User: The target is bacterial riboflavin synthase, with this sequence: MYTGITKGLFQVIHVDKKPFLITYTVDLNENLVHQLGVGDSVSVDGVCQTVVAREGHKVTFQAGKETLLKTTLCDLFEGRMVSIERSFRFGDENGGHELAGHIFETGTVVGEKSSGDKRDLSNLNLTIQCTPHCLKYIFEKGFIGVDGSSLTVGQVDREQSTFEVHLIPETLRLTNFGNKQLGDRVNIEIDAKNVVIIESLERLIAPLERRIKSLEDAIHEKK

The starting design is a 64-residue minibinder: MTENQKYLEQYLERYERLAKRAKAAKPSSDPKDRKRYKKYKRQLRDTGFWIVVLLREEEEREKQ

Predicted complex (target, then binder):
């Protein structure tokens, strides 16, 4: 489990790319590798990854088929900067919302604007586009995981299939968000509570939808 | 549609969008467009790799 408060940006120093398997190494620091062992979990741009090897500060992971198809880890290259968070321990503080590191899909940055004074760029709003299927689990004032950061959802536009996130200076300093450009992709983790709510509602209304369809078909046939 | 066919469709659409963006950025001398062009070329190569991997897996599945 993760807090959505990443520990900074770290460089991918080695990538070995095979069909449905990328083995890659990230150059961490002493604090992050302290008592880090093979089999431990680390969030890489919000993607839960298992340590397969460690040599000093150099930690190696493997990304398999599902991860590569659903996340930005398919685009790993040597020199890429990634956001890192270690799995939190029982009793640790959680300043964000609970994140599993399970990505629903990637989204695309389609807009950005600063808030506040024209000379004061202390806050940034990003507009992220995703599929309507993903967006149905995303609500204004709710929580969302974006590249492993726990963020509050701003405006949601269901016609354009977008949502906004508000980024404060501390988040911009510790993450890649300040370096994102229009067209860049991000990893989206939806709030698990919203999945339960929406799927429960859909199961309850499914019989009614089938009845409405049957009645519509009967009306059309009489024409 | 299979799960692989859905991902293949998504990757083909992504490849087309990236190709259009790369074409638009290629003639520009603006330093930002030069950086974008290099990024789009890398992304096209990566996306193309996964398209081939997905196509090969679908062909193997059809033989079974």
């Amino acid at each position: 489990m993760y807090t959505g408060i990443t520990k900074g940006l770290f460089q991918v120093i080695h990538v070995d790319k095979k069909p449905f398997l990328i083995t890659y190494t990230v150059d961490l620091n002493e604090n992050l590798v302290h008592q880090l062992g093979v089999g431990d979990s680390v969030s890489v741009d919000g993607v839960c990854q298992t340590v397969v090897a460690r040599e000093g500060h150099k930690v190696t992971f493997q990304a398999g088929k599902e991860t590569l198809l659903k996340t930005t880890l398919c685009d790993l290259f040597e020199g890429r900067m990634v956001s890192i968070e270690r799995s939190f321990r029982f009793g640790d503080e959680n300043g964000g919302h609970e994140l599993a590191g399970h990505i629903f899909e990637t989204g695309t940055v389609v807009g950005e604007k600063s808030s506040g004074d024209k000379r004061d760029l202390s806050n940034l709003n990003l507009t992220i586009q995703c599929t309507p299927h993903c967006l149905k689990y995303i609500f204004e004032k709710g929580f969302i995981g974006v590249d492993g950061s726990s963020l509050t959802v701003g405006q949601v536009d269901r016609e354009q299939s977008t949502f906004e996130v508000h980024l404060i200076p501390e988040t911009l300093r510790l993450t890649n968000f300040g370096n994102k450009q229009l067209g860049d992709r991000v990893n989206i983790e939806i709030d698990a509570k919203n999945v339960v709510i929406i799927e429960s509602l859909e199961r309850l209304i499914a019989p009614l939808e089938r009845r409405i369809k049957s009645l519509e078909d009967a009306i059309h046939e009489k024409k | 549609m299979t799960e692989n066919q859905k991902y293949l469709e998504q990757y083909l659409e992504r490849y087309e969008r990236l190709a259009k963006r790369a074409k638009a950025a290629k003639p520009s001398s603006d330093p930002k467009d030069r950086k974008r062009y290099k990024k789009y070329k890398r992304q096209l190569r990566d996306t193309g790799f996964w398209i081939v991997v997905l196509l090969r897996e679908e062909e193997e599945r059809e033989k079974q």

How does it sit on the target?

Expert: All structures and binding outcomes here come from computation, not measurement. The binder lays two helices against the target. From the first, Y7 and Y11 meet the target's L68–K70 stretch, and R14 reaches target D75 and R185. From the second, F49, W50, V53 and L54 cover a largely nonpolar patch that includes target P19, F20, L68 and L69. Around them, binder K39, D46 and E57 form salt bridges with target D184, K17 and K65, respectively.

User: True or false: the R14→V mutant would outperform the starting design.

Expert: False, it is predicted to underperform. The arginine in the binder's first helix forms a salt bridge with target D75 and lies against target R185, despite their like charges. Valine keeps neither contact, probably because it is too short. The starting design remains the current lead.

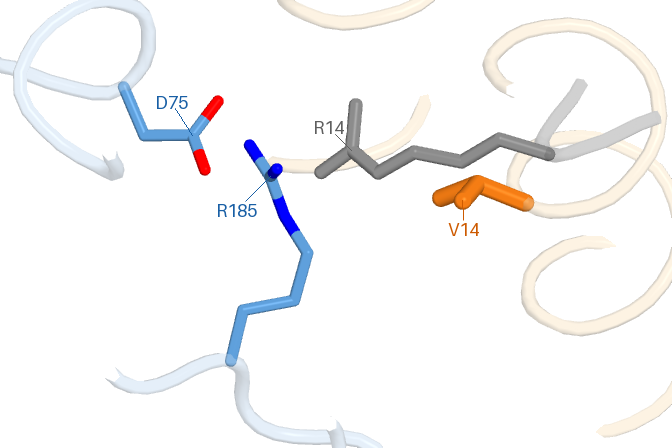
R14→V near target D75 and R185, with the old side chain in gray, the new one in orange and target residues in blue. Only one of the repeated predictions is pictured each time, with dashes for its possible hydrogen bonds; the text counts only contacts that most of the models share.

User: Does F49→L hurt binding?

Expert: Yes, predicted binding falls sharply. F49, in the second helix, rests against target K17, K18 and P19. Leucine finds no lasting hold there, and binder W50 also loses touch with K17. A flat ring probably covers proline and the nonpolar stems of lysines better than a small branched side chain can. F49 stays.

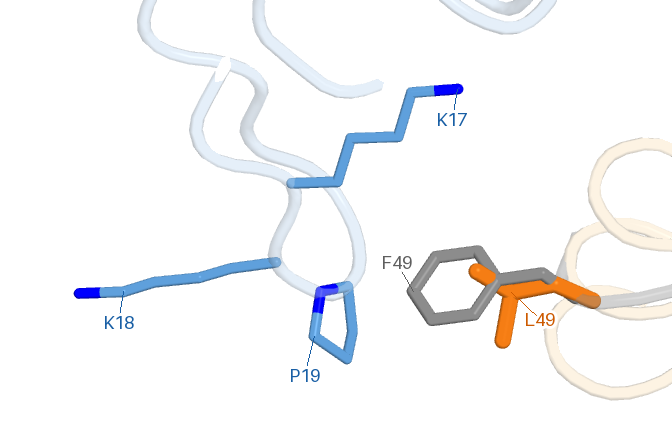
F49→L beside target K17, K18 and P19.

User: Is it true that R21→Y would leave binding unaffected?

Expert: No, binding is expected to rise. R21, in the first helix, only grazes target G183, whereas tyrosine settles against both L182 and G183. Glycine leaves the backbone exposed, which may suit a flat ring. Other contacts shift too: binder R14 gains a hydrogen bond to the G183 backbone, and binder R36 and K39 lean on target Q181, though K39 loses its hydrogen bond there. Binder Y11 and F49 slip from target L69 and K18, respectively. This mutant becomes the current lead.

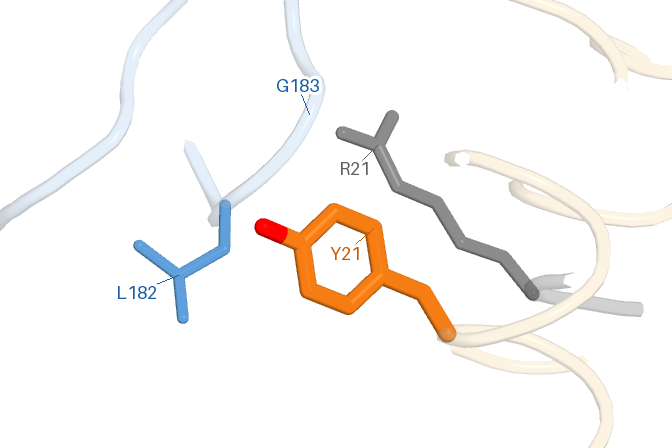
R21→Y beside target L182 and G183.

User: Would Y11→F tighten or loosen the grip on the target?

Expert: Tighten it, the predictions say. In the current lead, binder Y11 merely brushes target L68, L69, C74 and R185. Phenylalanine nestles against L69 and C74, and binder Y7 picks up contact with target K70, although R14 loses its bond to the G183 backbone. Removing the hydroxyl plausibly lets the ring fit this nonpolar spot better. The current lead now carries Y21 and F11.

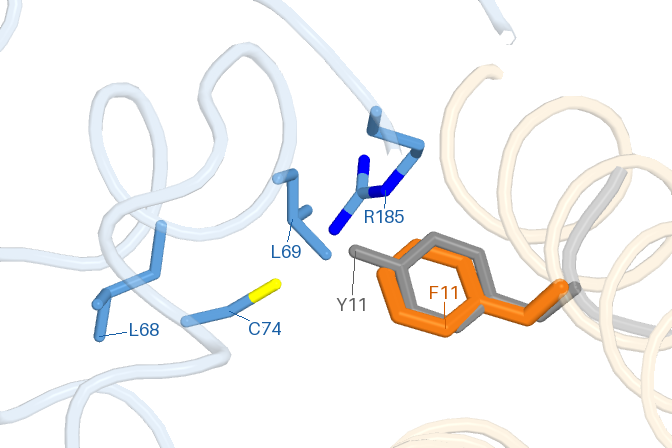
Y11→F among target L68, L69, C74 and R185.

User: Is the R42→Y mutant a weaker or stronger partner for the target?

Expert: Weaker, it appears from the modelling. Both side chains lie against target F77 from the second helix, so the contacts do not explain the drop. The positive charge may be useful near the acidic target D75, but that is conjecture. R42 is kept.

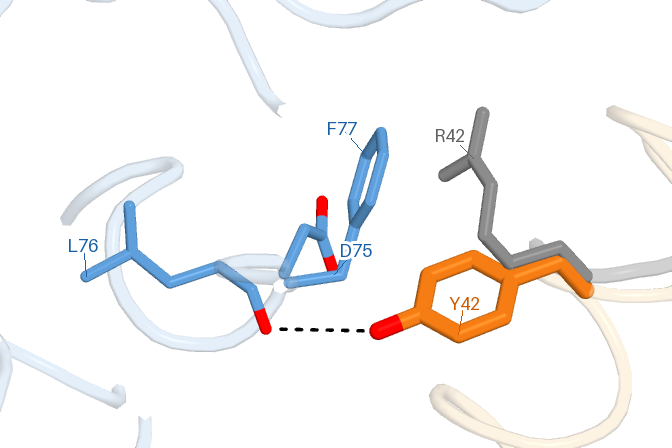
R42→Y near target D75, L76 and F77.

User: True or false: K39→A together with E57→I would outperform the current lead.

Expert: False, the pair is predicted to underperform. Binder A39 gives up the salt bridge to target D184 and scarcely reaches Q181. Binder I57 still touches target F20 but cannot pair with K65. Binder N4 and L54 also lose K65 and F20, respectively, while binder R17 gains a hydrogen bond to target T108. The lost charge pairs are plausible causes, but neither mutation can be singled out, and neither is kept.

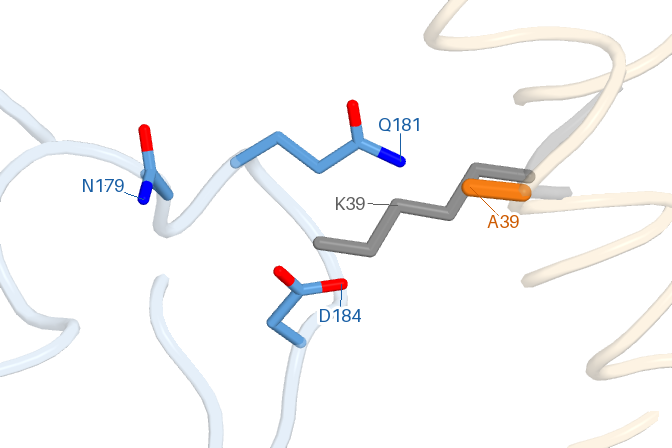
K39→A near target N179, Q181 and D184.

User: Does combining R14→W with E57→W hurt binding?

Expert: Yes, the computed loss is large. Binder W14 lies against target T106 and R185, removing a like-charge pairing. Binder W57 touches target F20 and K65, but the salt bridge to K65 disappears, as does the hydrogen bond from binder N4. A new bridge from binder R36 to target E112 evidently does not compensate. Bulk at either site or the missing acid could be responsible. Both mutations are dropped.

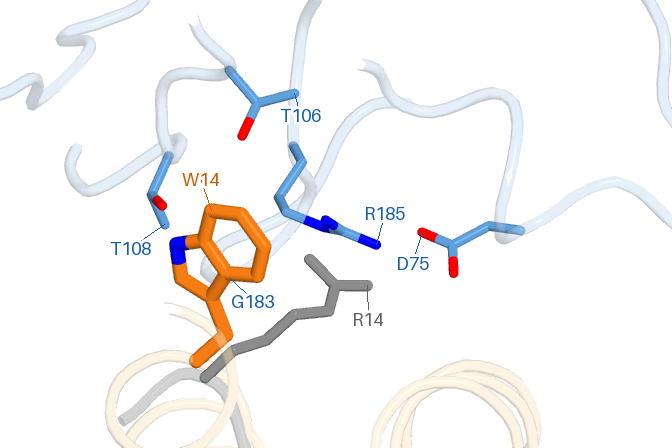
R14→W near target D75, T106, T108, G183 and R185.

User: Is it true that E57→D would leave binding unaffected?

Expert: Yes, predicted binding is essentially unaffected. Though shorter, aspartate keeps both the contact with target F20 and the salt bridge to K65, while binder R61 comes close to that same lysine. This suggests that charge matters more than exact length at position 57. The current lead keeps E57.

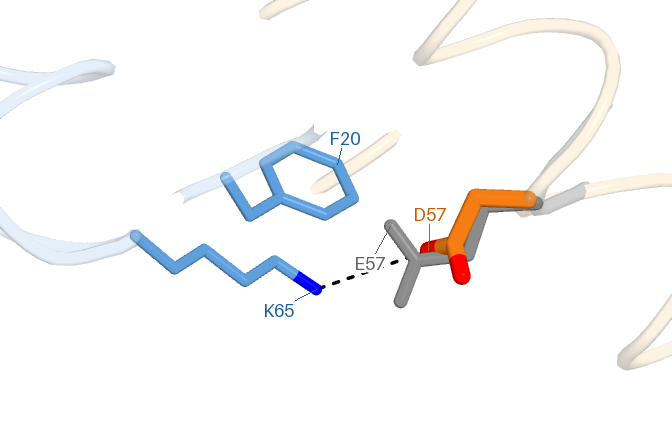
E57→D beside target F20 and K65.

User: Would K39→N tighten or loosen the grip?

Expert: Likely neither, by the predictions. Asparagine loses the salt bridge to target D184 and only skims Q181, while binder R17 gains a hydrogen bond to target T108. The bridge seems dispensable or easily compensated. That casts suspicion on E57→I in the earlier pair, although alanine need not behave like asparagine. K39 stays.

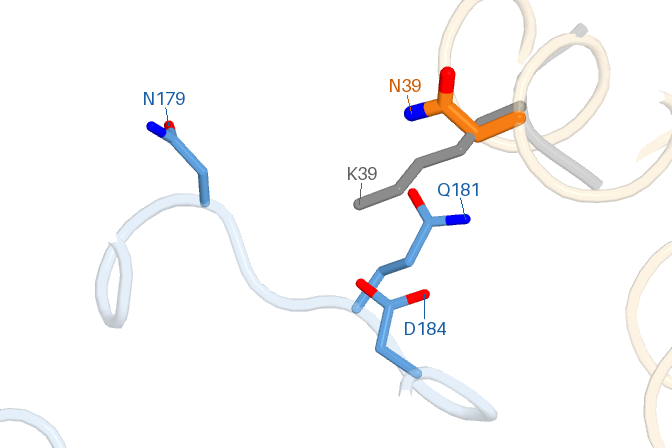
K39→N near target N179, Q181 and D184.

User: Is a mutant with R36→V and F49→L a weaker or stronger partner?

Expert: Much weaker, as modelled. Binder V36 retains only a glancing contact with target Q181, and L49 again fails to engage. Target K17 also loses its salt bridge with binder D46 and its contact with W50. Since F49→L alone was very damaging in the starting design, it could account for this drop, leaving the effect of R36→V unclear. Neither is adopted.

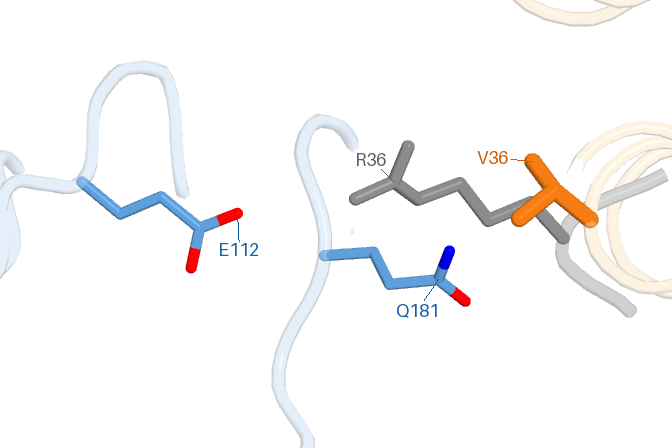
R36→V near target E112 and Q181.

User: True or false: the F49→M mutant would outperform the current lead.

Expert: False, it is expected to underperform. Methionine does not hold the phenylalanine's contact with target K17, and binder W50 comes away from K17 and P19, although binder R36 gains a bridge to target E112. With leucine also falling short, being hydrophobic seems insufficient at position 49. F49 remains.

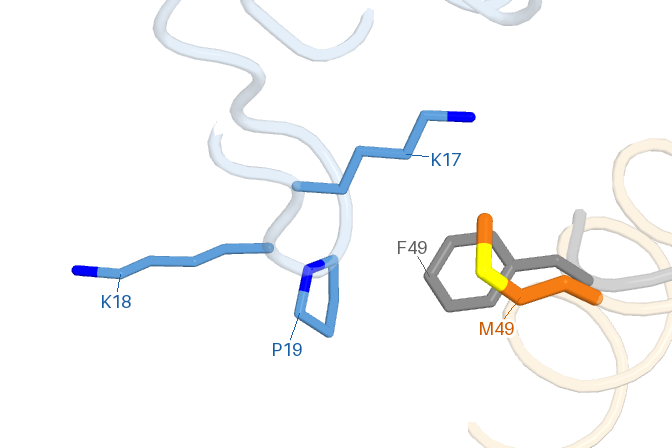
F49→M beside target K17, K18 and P19.

User: Does D46→E hurt binding?

Expert: No, computed binding is essentially unchanged. D46, in the second helix, bridges to target K17 but sits near the like-charged target D75. Glutamate keeps the bridge and avoids that close approach, yet this brings no clear benefit. The current lead is unchanged.

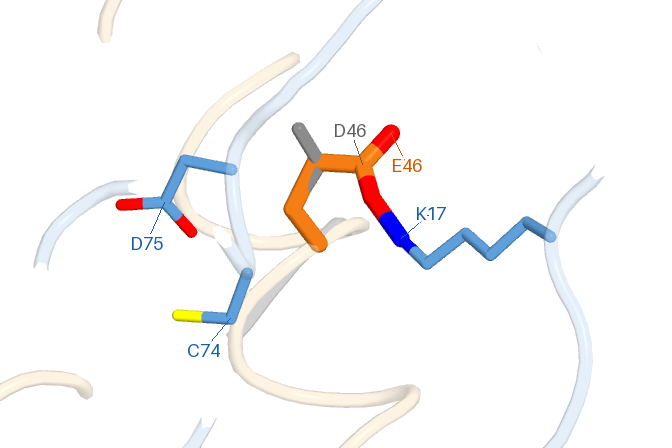
D46→E near target K17, C74 and D75.

User: Is it true that F49→W would leave binding unaffected?

Expert: Yes, the prediction is about level. Tryptophan extends the contact from target K17 to K18 and P19, but binder W50 loses P19 and I22, so gain and loss may cancel. Together with the leucine and methionine results, this suggests a preference for an aromatic ring. The current lead keeps F49.

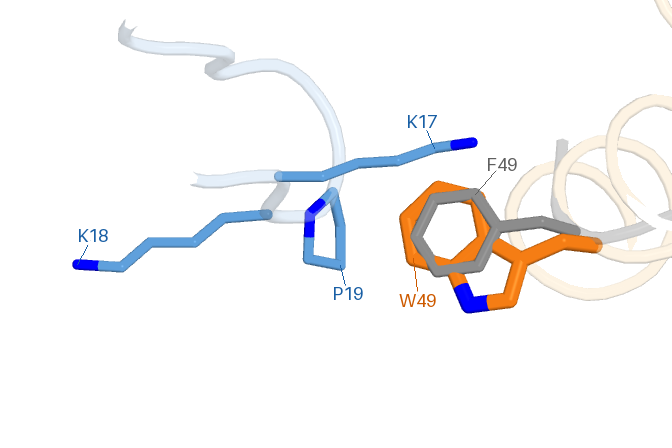
F49→W beside target K17, K18 and P19.

User: Would D46→N together with F49→W tighten or loosen the grip?

Expert: Tighten it, according to the modelling. Binder N46 trades the salt bridge for hydrogen bonds to target K17, D75 and the C74 backbone, and binder R42 gains a salt bridge with D75. W49 covers target K17, K18 and P19, while W50 gives up K17, P19 and I22.

Since F49→W alone tied, D46→N probably makes the difference, though it may depend on the tryptophan. An amide both donates and accepts hydrogen bonds, so it can serve a lysine and an aspartate at once, which a negatively charged side chain cannot. Both mutations join the current lead.

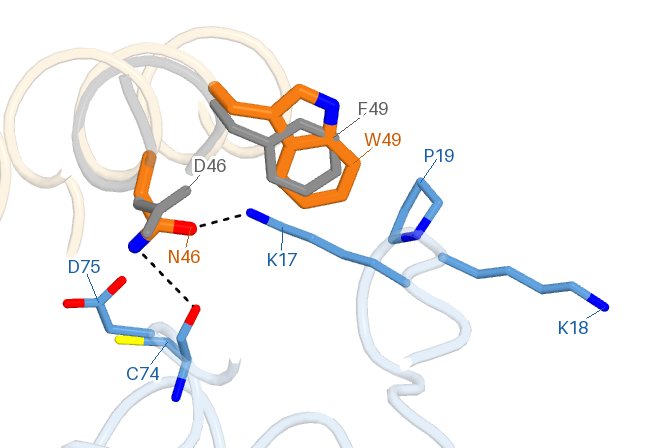
D46→N and F49→W with target K17, K18, P19, C74 and D75.

User: Is the R14→Y mutant a weaker or stronger partner?

Expert: Apparently neither, in the predictions. Tyrosine still lies against target R185, removes the like-charge pairing and adds a hydrogen bond to the G183 backbone. Given the earlier valine result, reaching the target may matter more here than carrying a charge. R14 stays.

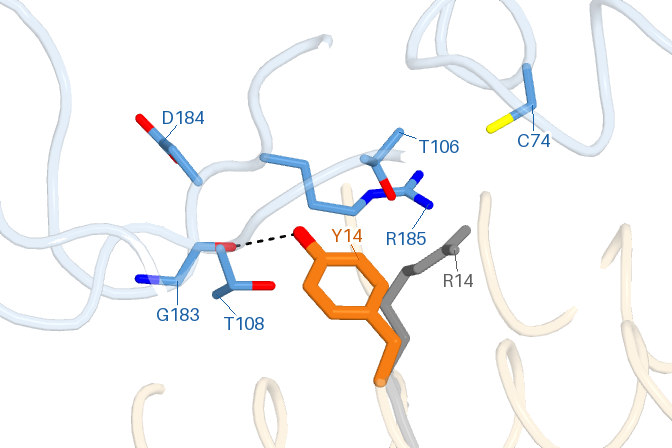
R14→Y near target C74, T106, T108, G183, D184 and R185.

User: True or false: the R61→L mutant would outperform the current lead.

Expert: False, the two are predicted to tie. Position 61 lies near the end of the binder's second helix, and neither side chain makes a persistent contact with the target, so there is probably little to gain or lose. R61 is kept.

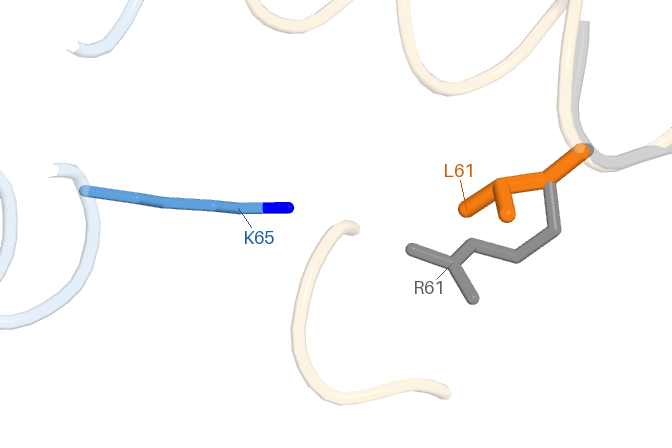
R61→L with target K65.

User: Does R17→N hurt binding?

Expert: No, predicted binding hardly changes. R17, in the binder's first helix, rests on target T108 and hydrogen-bonds to it and to Q129. Asparagine only brushes T108 and G183. Those bonds may be worth little because water can substitute for them. R17 stays.

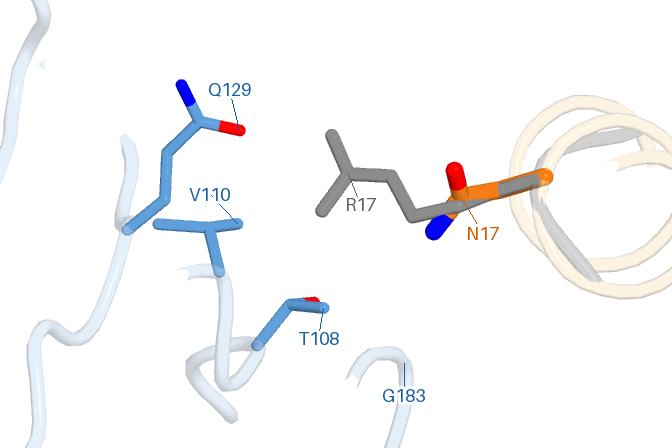
R17→N near target T108, V110, Q129 and G183.

User: Which design is best overall?

Expert: The one carrying Y11→F, R21→Y, D46→N and F49→W. It is predicted to bind far better than the starting design, and its interface is modelled with confidence. Its sequence is: MTENQKYLEQFLERYERLAKYAKAAKPSSDPKDRKRYKKYKRQLRNTGWWIVVLLREEEEREKQ

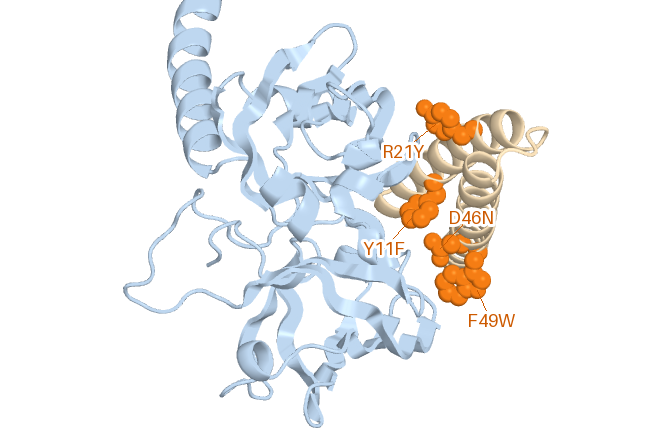
The final complex, with the target in pale blue, the binder in pale orange and side chains that differ from the start as orange spheres.

User: What does this target want from a binder?

Expert: The predictions favor aromatic rings at several binder positions: phenylalanine at 11 against target L69 and C74, tyrosine at 21 over L182 and G183, and phenylalanine or tryptophan at 49 along K17–P19. Binder Y7, W50, V53 and L54 complete the nonpolar contact around target F20, L68 and L69, though none is tested by mutation.

Among polar positions, they favor asparagine at 46, alongside W49, between target K17 and D75. They also favor arginine over tyrosine at 42 and, less certainly, an acid at 57 facing target K65. Position 14 appears to need a side chain that reaches target R185, such as arginine or tyrosine, while 17, 39 and 61 tolerate the single mutations tried.

The predictions argue against leucine or methionine at 49, valine at 14, and the paired mutations that put a hydrophobic residue at 57. Extra contacts alone do not reliably improve predicted binding.